# Mutating a minibinder against HypA

Target, hydrogenase maturation factor HypA from a Desulfobacteraceae bacterium: MHEAAIAISIIEAVTVKCREGGYNSVLAIRVRVGAAAGVLPEALSFAFAAARGDTLAAQAELVIEEVPVGGVCQTCGRPFAALTGPYVLACPLCGSASFTIDRGFELEIVDMEVQ

Starting 78-residue binder: MKKRIPLDYDLESKEERRERYKIMRKRLFELYENGAKDPSFTKEELEKEVREIAEGVLTDQQIEEAIEYLWEKIKKAR

Predicted starting complex, target first:
């Protein structure tokens, strides 16, 4: 459900920008999805494919760039990055709960290819 | 003629997602601490609470990873 709403928002945003630029169709859309954004890339791709019909994005390829969770552990002092694992609760390097997360929350459209 | 058009369009606020995540983490640690102190607290109760706390913040896979991690910590604390 969340991914379906995001897919619709993507289509709406690119449609507006495509029309504002006077272009006829969207060929590709590049999105950035953080590992801590709560979005499953495969589910987003599926939802996008289901929603794109009868829009300017009907033939568009959705290209998803995953951004790892990144932060600094205050116990071991090391920066870390991870796409998977229990990083929500534990530093992936030392297991400590004393850490900050400073990236991996991305959910954004980077650019699109149009004609 | 094909053109690449930058959008730099946030679909959801990064700061709002970060804040929801921070609140969720605090609640999950409180759940762990309470469960560790109560020998009658079950894994089934943990699963229920984690799914409620993490709804809309974590994916299902991340929820499963959190449940397993927290349960192992609870068992070790007992």
């Amino acid at each position: 459900m969340h991914e379906a709403a995001i897919a619709i928002s993507i289509i709406e945003a690119v449609t507006v920008k495509c029309r504002e630029g006077g272009y006829n169709s969207v060929l590709a859309i590049r999105v950035r999805v953080g590992a801590a954004a709560g979005v499953l890339p495969e589910a987003l791709s599926f939802a996008f494919a289901a929603a794109r019909g009868d829009t300017l994005a009907a033939q568009a390829e959705l290209v998803i760039e995953e951004v790892p969770v990144g932060g600094v552990c205050q116990t071991c002092g090391r920066p870390f990055a991870a796409l998977t694992g229990p990083y929500v609760l534990a530093c992936p390097l030392c297991g400590s709960a004393s850490f900050t997360i400073d990236r991996g929350f991305e959910l954004e459209i980077v650019d699109m290819e149009v004609q | 003629m094909k053109k690449r058009i930058p959008l730099d369009y946030d679909l959801e606020s990064k700061e709002e997602r970060r804040e929801r995540y921070k609140i969720m983490r605090k609640r999950l640690f409180e759940l762990y601490e309470n469960g560790a102190k109560d020998p009658s607290f079950t894994k089934e109760e943990l699963e229920k609470e984690v799914r409620e706390i993490a709804e809309g913040v974590l994916t299902d896979q991340q929820i499963e990873e959190a449940i397993e991690y927290l349960w192992e910590k609870i068992k070790k604390a007992r």

The site had two parts. The binder's N-terminal segment paired backbone to backbone with the target strand spanning L107 to V114, laying side chains toward target I10, A13, K17 and Y23. The binder's helices covered target F105, I101 and the loops around A36 and V88. All structures and binding effects described here were inferred by computation, not observed.

## Step 1: K3Y/I5R/V57Y

K3Y/I5R/V57Y made a poorer predicted binder and was dropped. Y3 and R5 preserved the strand pairing and the packing on target Y23, while position 57 remained peripheral. R5 brought charge against target M112 and V114, which may suit isoleucine better, but its effect was not isolated.

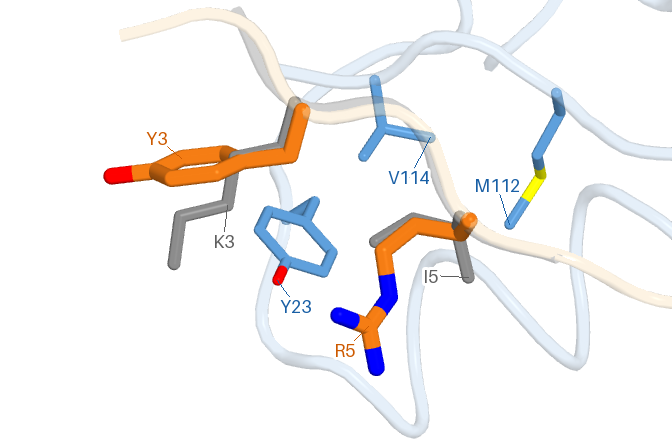
I5R and K3Y beside target Y23, M112 and V114, with old side chains gray, new ones orange and target residues blue. Dashes in these pictures mark polar contacts in a single prediction; the text counts only contacts that most of the models share.

## Step 2: L7R/E12M/T59I

With L7R/E12M/T59I, the design was a far poorer predicted binder. R7 stayed against target K17 and I109, putting a positive charge beside a lysine on a largely hydrophobic surface. Binder D8 lost its backbone hydrogen bonds to target I109 and V110, suggesting disturbed pairing. M12 still touched target L107, while I59 lost target V39.

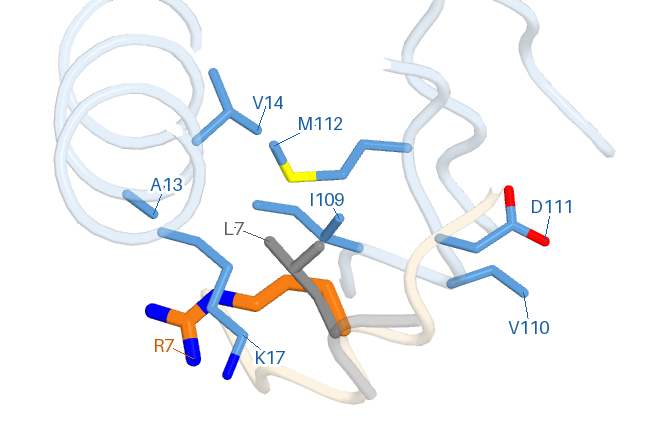
L7R among target V14, K17, I109 and M112.

## Step 3: D10K

D10K alone gave a poorer predicted binder. It replaced a like-charge approach to target E108 with a salt bridge, normally an attractive trade. Binder K14 already paired with that glutamate in the working design, so another lysine may have added little, though that does not explain a decline.

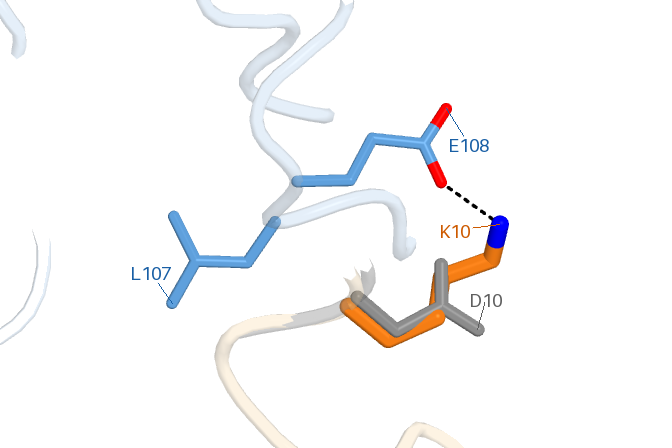
D10K beside target L107 and E108.

## Step 4: L11F/E12N/F29Y

The L11F/E12N/F29Y variant was a poorer predicted binder. F11 retained the leucine's contacts and reached target I6, N12 let go of target L107, and Y29 stayed on target L89 and A97. The ring at position 11 may have been too bulky, but any of these mutations could have been responsible.

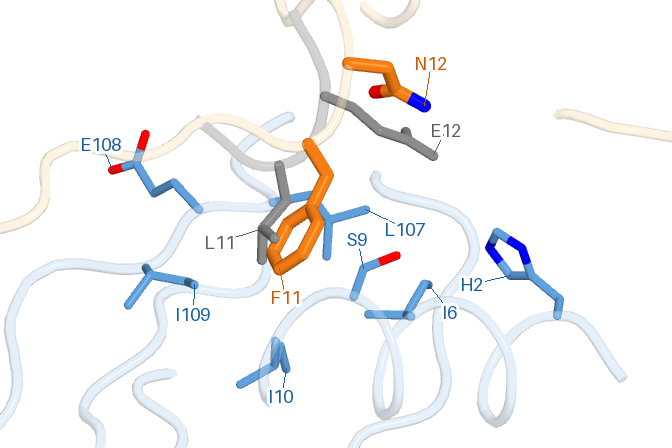
L11F and E12N near target I6, S9, I10 and L107.

## Step 5: P6W/L7E/E65N

P6W/L7E/E65N produced a far poorer predicted binder. W6 added packing on target V110 and D111, whereas N65 lost a hydrogen bond to the target G85 backbone. E7 lay against target K17 and I109. Together with step 2, this suggested that charge of either sign fitted position 7 badly.

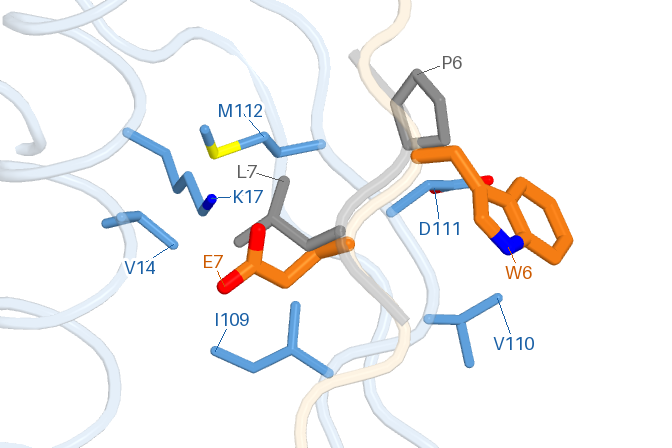
L7E and P6W near target K17, I109, V110 and D111.

## Step 6: K3L/E12Q/Y69T

K3L/E12Q/Y69T left a comparable predicted binder and was not adopted. L3 kept the lysine's contacts, and Q12 added a hydrogen bond to the target A37 backbone. The shorter T69 gave up target P86, L89 and A90. Either these changes mattered little or they offset one another.

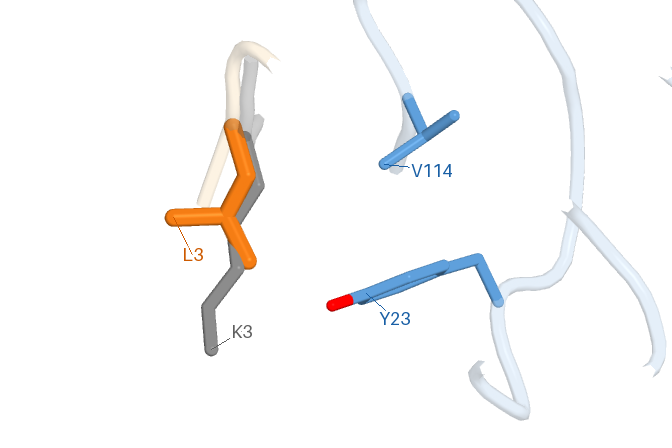
K3L beside target Y23 and V114.

## Step 7: D8Y/R17E/Y21F

A far poorer predicted binder came from D8Y/R17E/Y21F. Y8 maintained the strand pairing, and F21 remained on target A36, I101 and F105. The clearest loss was at position 17, where arginine had packed on target A37, F105 and L107 and donated a hydrogen bond to the F105 backbone. Glutamate cannot normally donate that bond and scarcely reached the target, making it the likeliest cause.

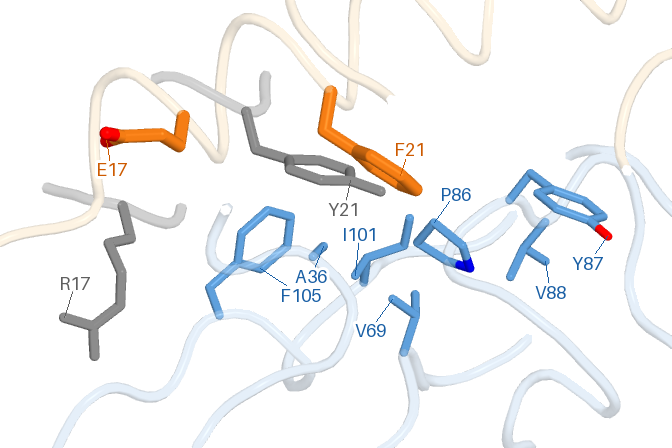
Y21F and R17E near target A36, P86, I101 and F105.

## Step 8: L7I

L7I yielded an essentially equivalent predicted binder, so leucine stayed. Isoleucine lost target K17 but held I109, D111 and M112, along with the backbone bond to V110. The position evidently tolerated a different hydrophobic shape.

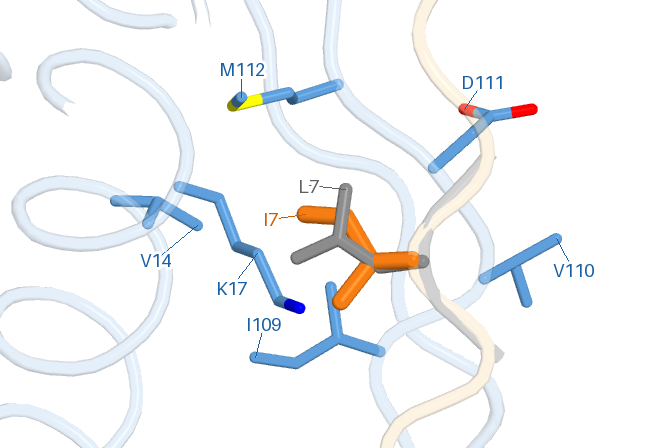
L7I among target K17, I109, D111 and M112.

## Step 9: Y9F/R18K/I23K

As a predicted binder, Y9F/R18K/I23K was about level with the working design and was set aside. F9 packed on target A13 and I109 as tyrosine had, suggesting that the hydroxyl was dispensable. K18 stayed on target F105, and position 23 remained outside the interface.

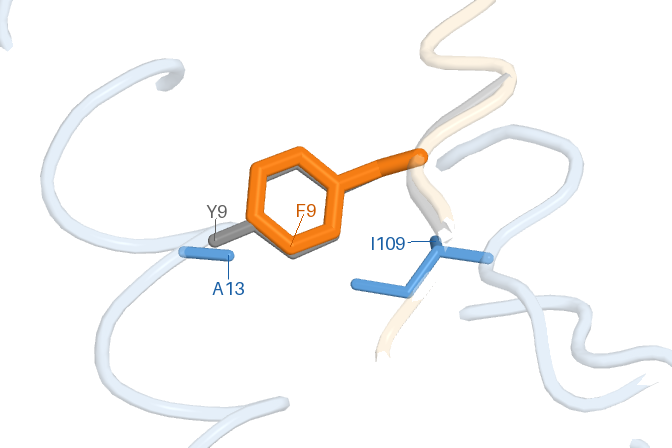
Y9F against target A13 and I109.

## Step 10: R25K

R25K was neither a better nor a poorer predicted binder, and arginine was retained. Lysine kept the packing on target F99 but lost the hydrogen bonds to the target V88 and A97 backbones. Those bonds apparently contributed little net benefit.

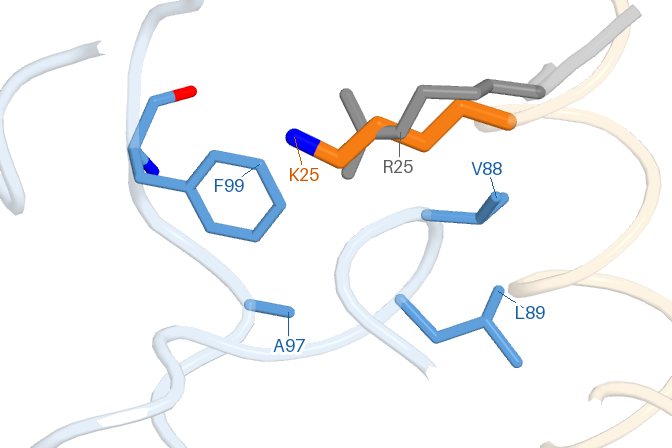
R25K near target V88, A97 and F99.

## Step 11: D10E

D10E gave a better predicted binder and became the working design. E10 still sat near the like charge of target E108. Nearby, binder E12 gained hydrogen bonds to target H2 and the L107 backbone. Glutamate generally suits strands better than aspartate and may have steadied this segment. Lysine also suits strands, however, and had fared worse, so the explanation remained incomplete.

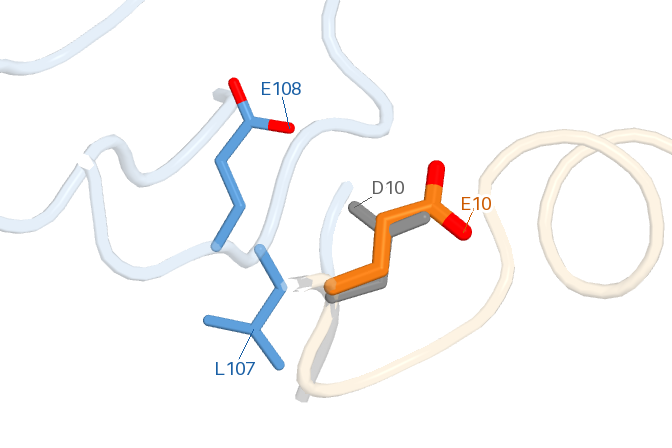
D10E beside target L107 and E108.

## Step 12: K2M/R18F/L58F

Adding K2M/R18F/L58F to the new working design made a poorer predicted binder. M2 stayed on target L27, F18 reached target I101 as well as F105, and F58 shifted from target V88 to P86 and Y87. Binder L28 and Q62 lost contacts with that same loop, perhaps because the larger rings altered the fit.

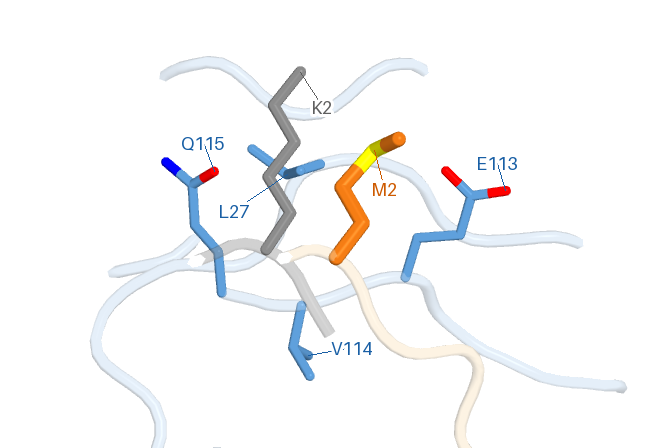
K2M near target L27, E113 and Q115.

## Step 13: P6E/Y21K/Y69L

P6E/Y21K/Y69L was a far poorer predicted binder, and the complex could not be modelled reliably. Previously, Y21 had covered target A36, I101 and F105, Y69 had rested on target L89 and A90, and P6 had only grazed the target. Lysine on the hydrophobic patch under position 21 was a plausible cause, but no dependable contacts were available to check this.

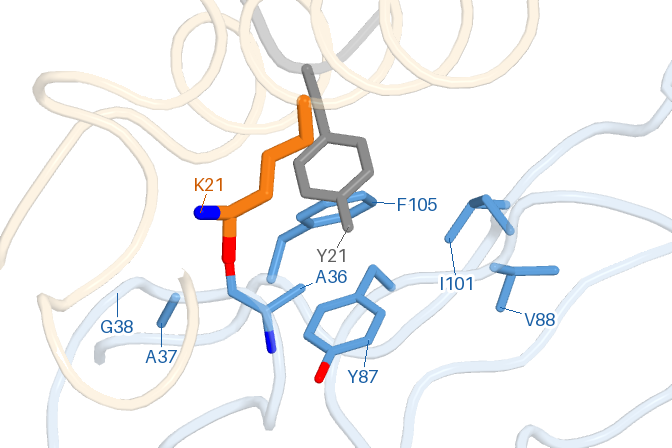
Y21K with target A36, I101 and F105.

## Step 14: K3R/E12D/R18Y

K3R/E12D/R18Y resulted in a far poorer predicted binder. R3 preserved its contacts, the shorter D12 lost the hydrogen bond to target H2, and Y18 gained packing and a backbone contact at target I101. Binder R25 and L58 both loosened from target V88. These shifts did not clearly account for so large a decline.

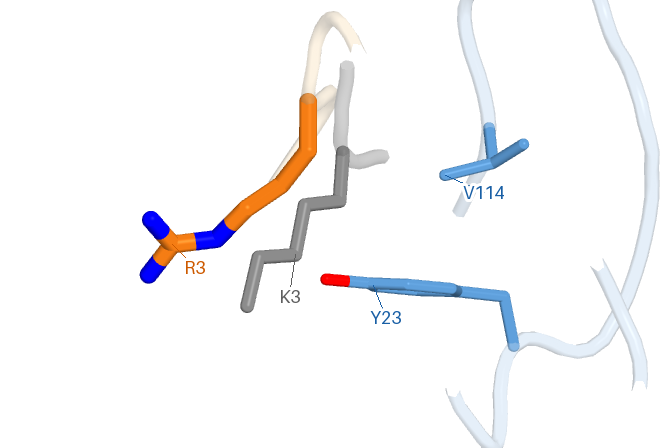
K3R beside target Y23 and V114.

## Step 15: R4L/Y9W/R18H

The design carrying R4L/Y9W/R18H was a poorer predicted binder. L4 removed a like-charge approach to target R30 but also the salt bridge with target D111. W9 extended to target K17, and H18 hydrogen-bonded to the target I101 backbone. Every ring tried at position 18 had accompanied a decline, though always alongside other mutations.

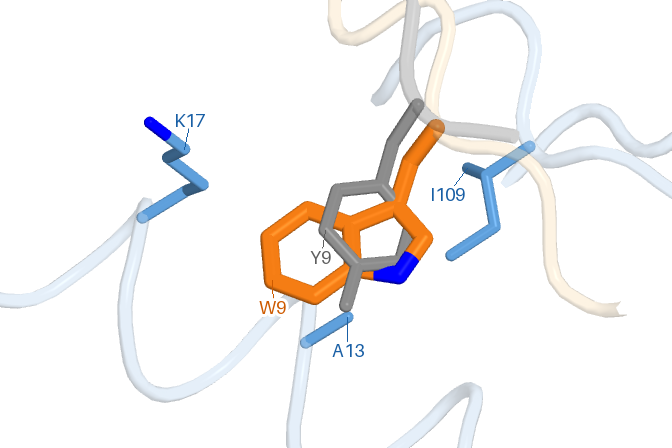
Y9W against target A13, K17 and I109.

## Step 16: L7F/E12Q/Y21M

L7F/E12Q/Y21M made a better predicted binder and was carried forward. F7 traded target D111 and M112 for A13 and V14 on the target helix, plausibly filling the space between helix and strand. Q12 exchanged the hydrogen bond to target H2 for one to the A37 backbone. M21 kept target A36 and F105 and touched P86, while binder R18 and R25 took up contacts with target I101. No mutation could be credited alone, and E12Q had also appeared in the neutral step 6.

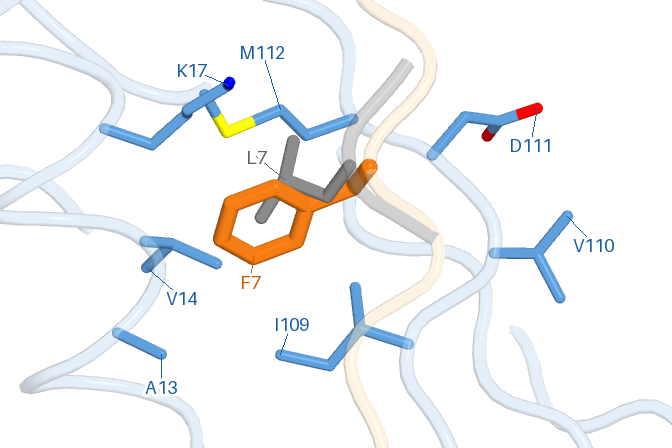
L7F among target A13, V14, K17 and I109.

## The resulting design

The best design combined D10E with L7F/E12Q/Y21M. It was a far better predicted binder than the start, with a confidently modelled interface.

Final sequence: MKKRIPFDYELQSKEERRERMKIMRKRLFELYENGAKDPSFTKEELEKEVREIAEGVLTDQQIEEAIEYLWEKIKKAR

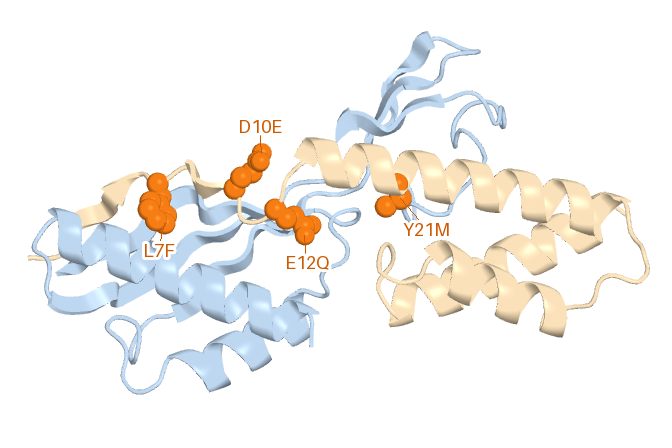
The whole final complex, with the target pale blue, the binder pale orange and side chains that differ from the start as orange spheres.

## What the predictions favored

The predictions favored continuous backbone pairing with target L107 to V114, backed by hydrophobic binder side chains: isoleucine at 5, phenylalanine at 7, tyrosine or phenylalanine at 9, and leucine at 11. Glutamate was preferred at 10, and R4 and K14 supplied salt bridges to target D111 and E108.

Around target A36 and F105, the best model used Q12, R17 and R18 to donate hydrogen bonds to the target backbone, with an uncharged, hydrophobic residue at 21. Position 25 accepted arginine or lysine.

The predictions argued against lysine at 10 and, less directly because other mutations came with them, against charge at 5, 7 or 21, glutamate at 17 and rings at 18. An added contact, even a salt bridge, did not reliably make a better predicted binder.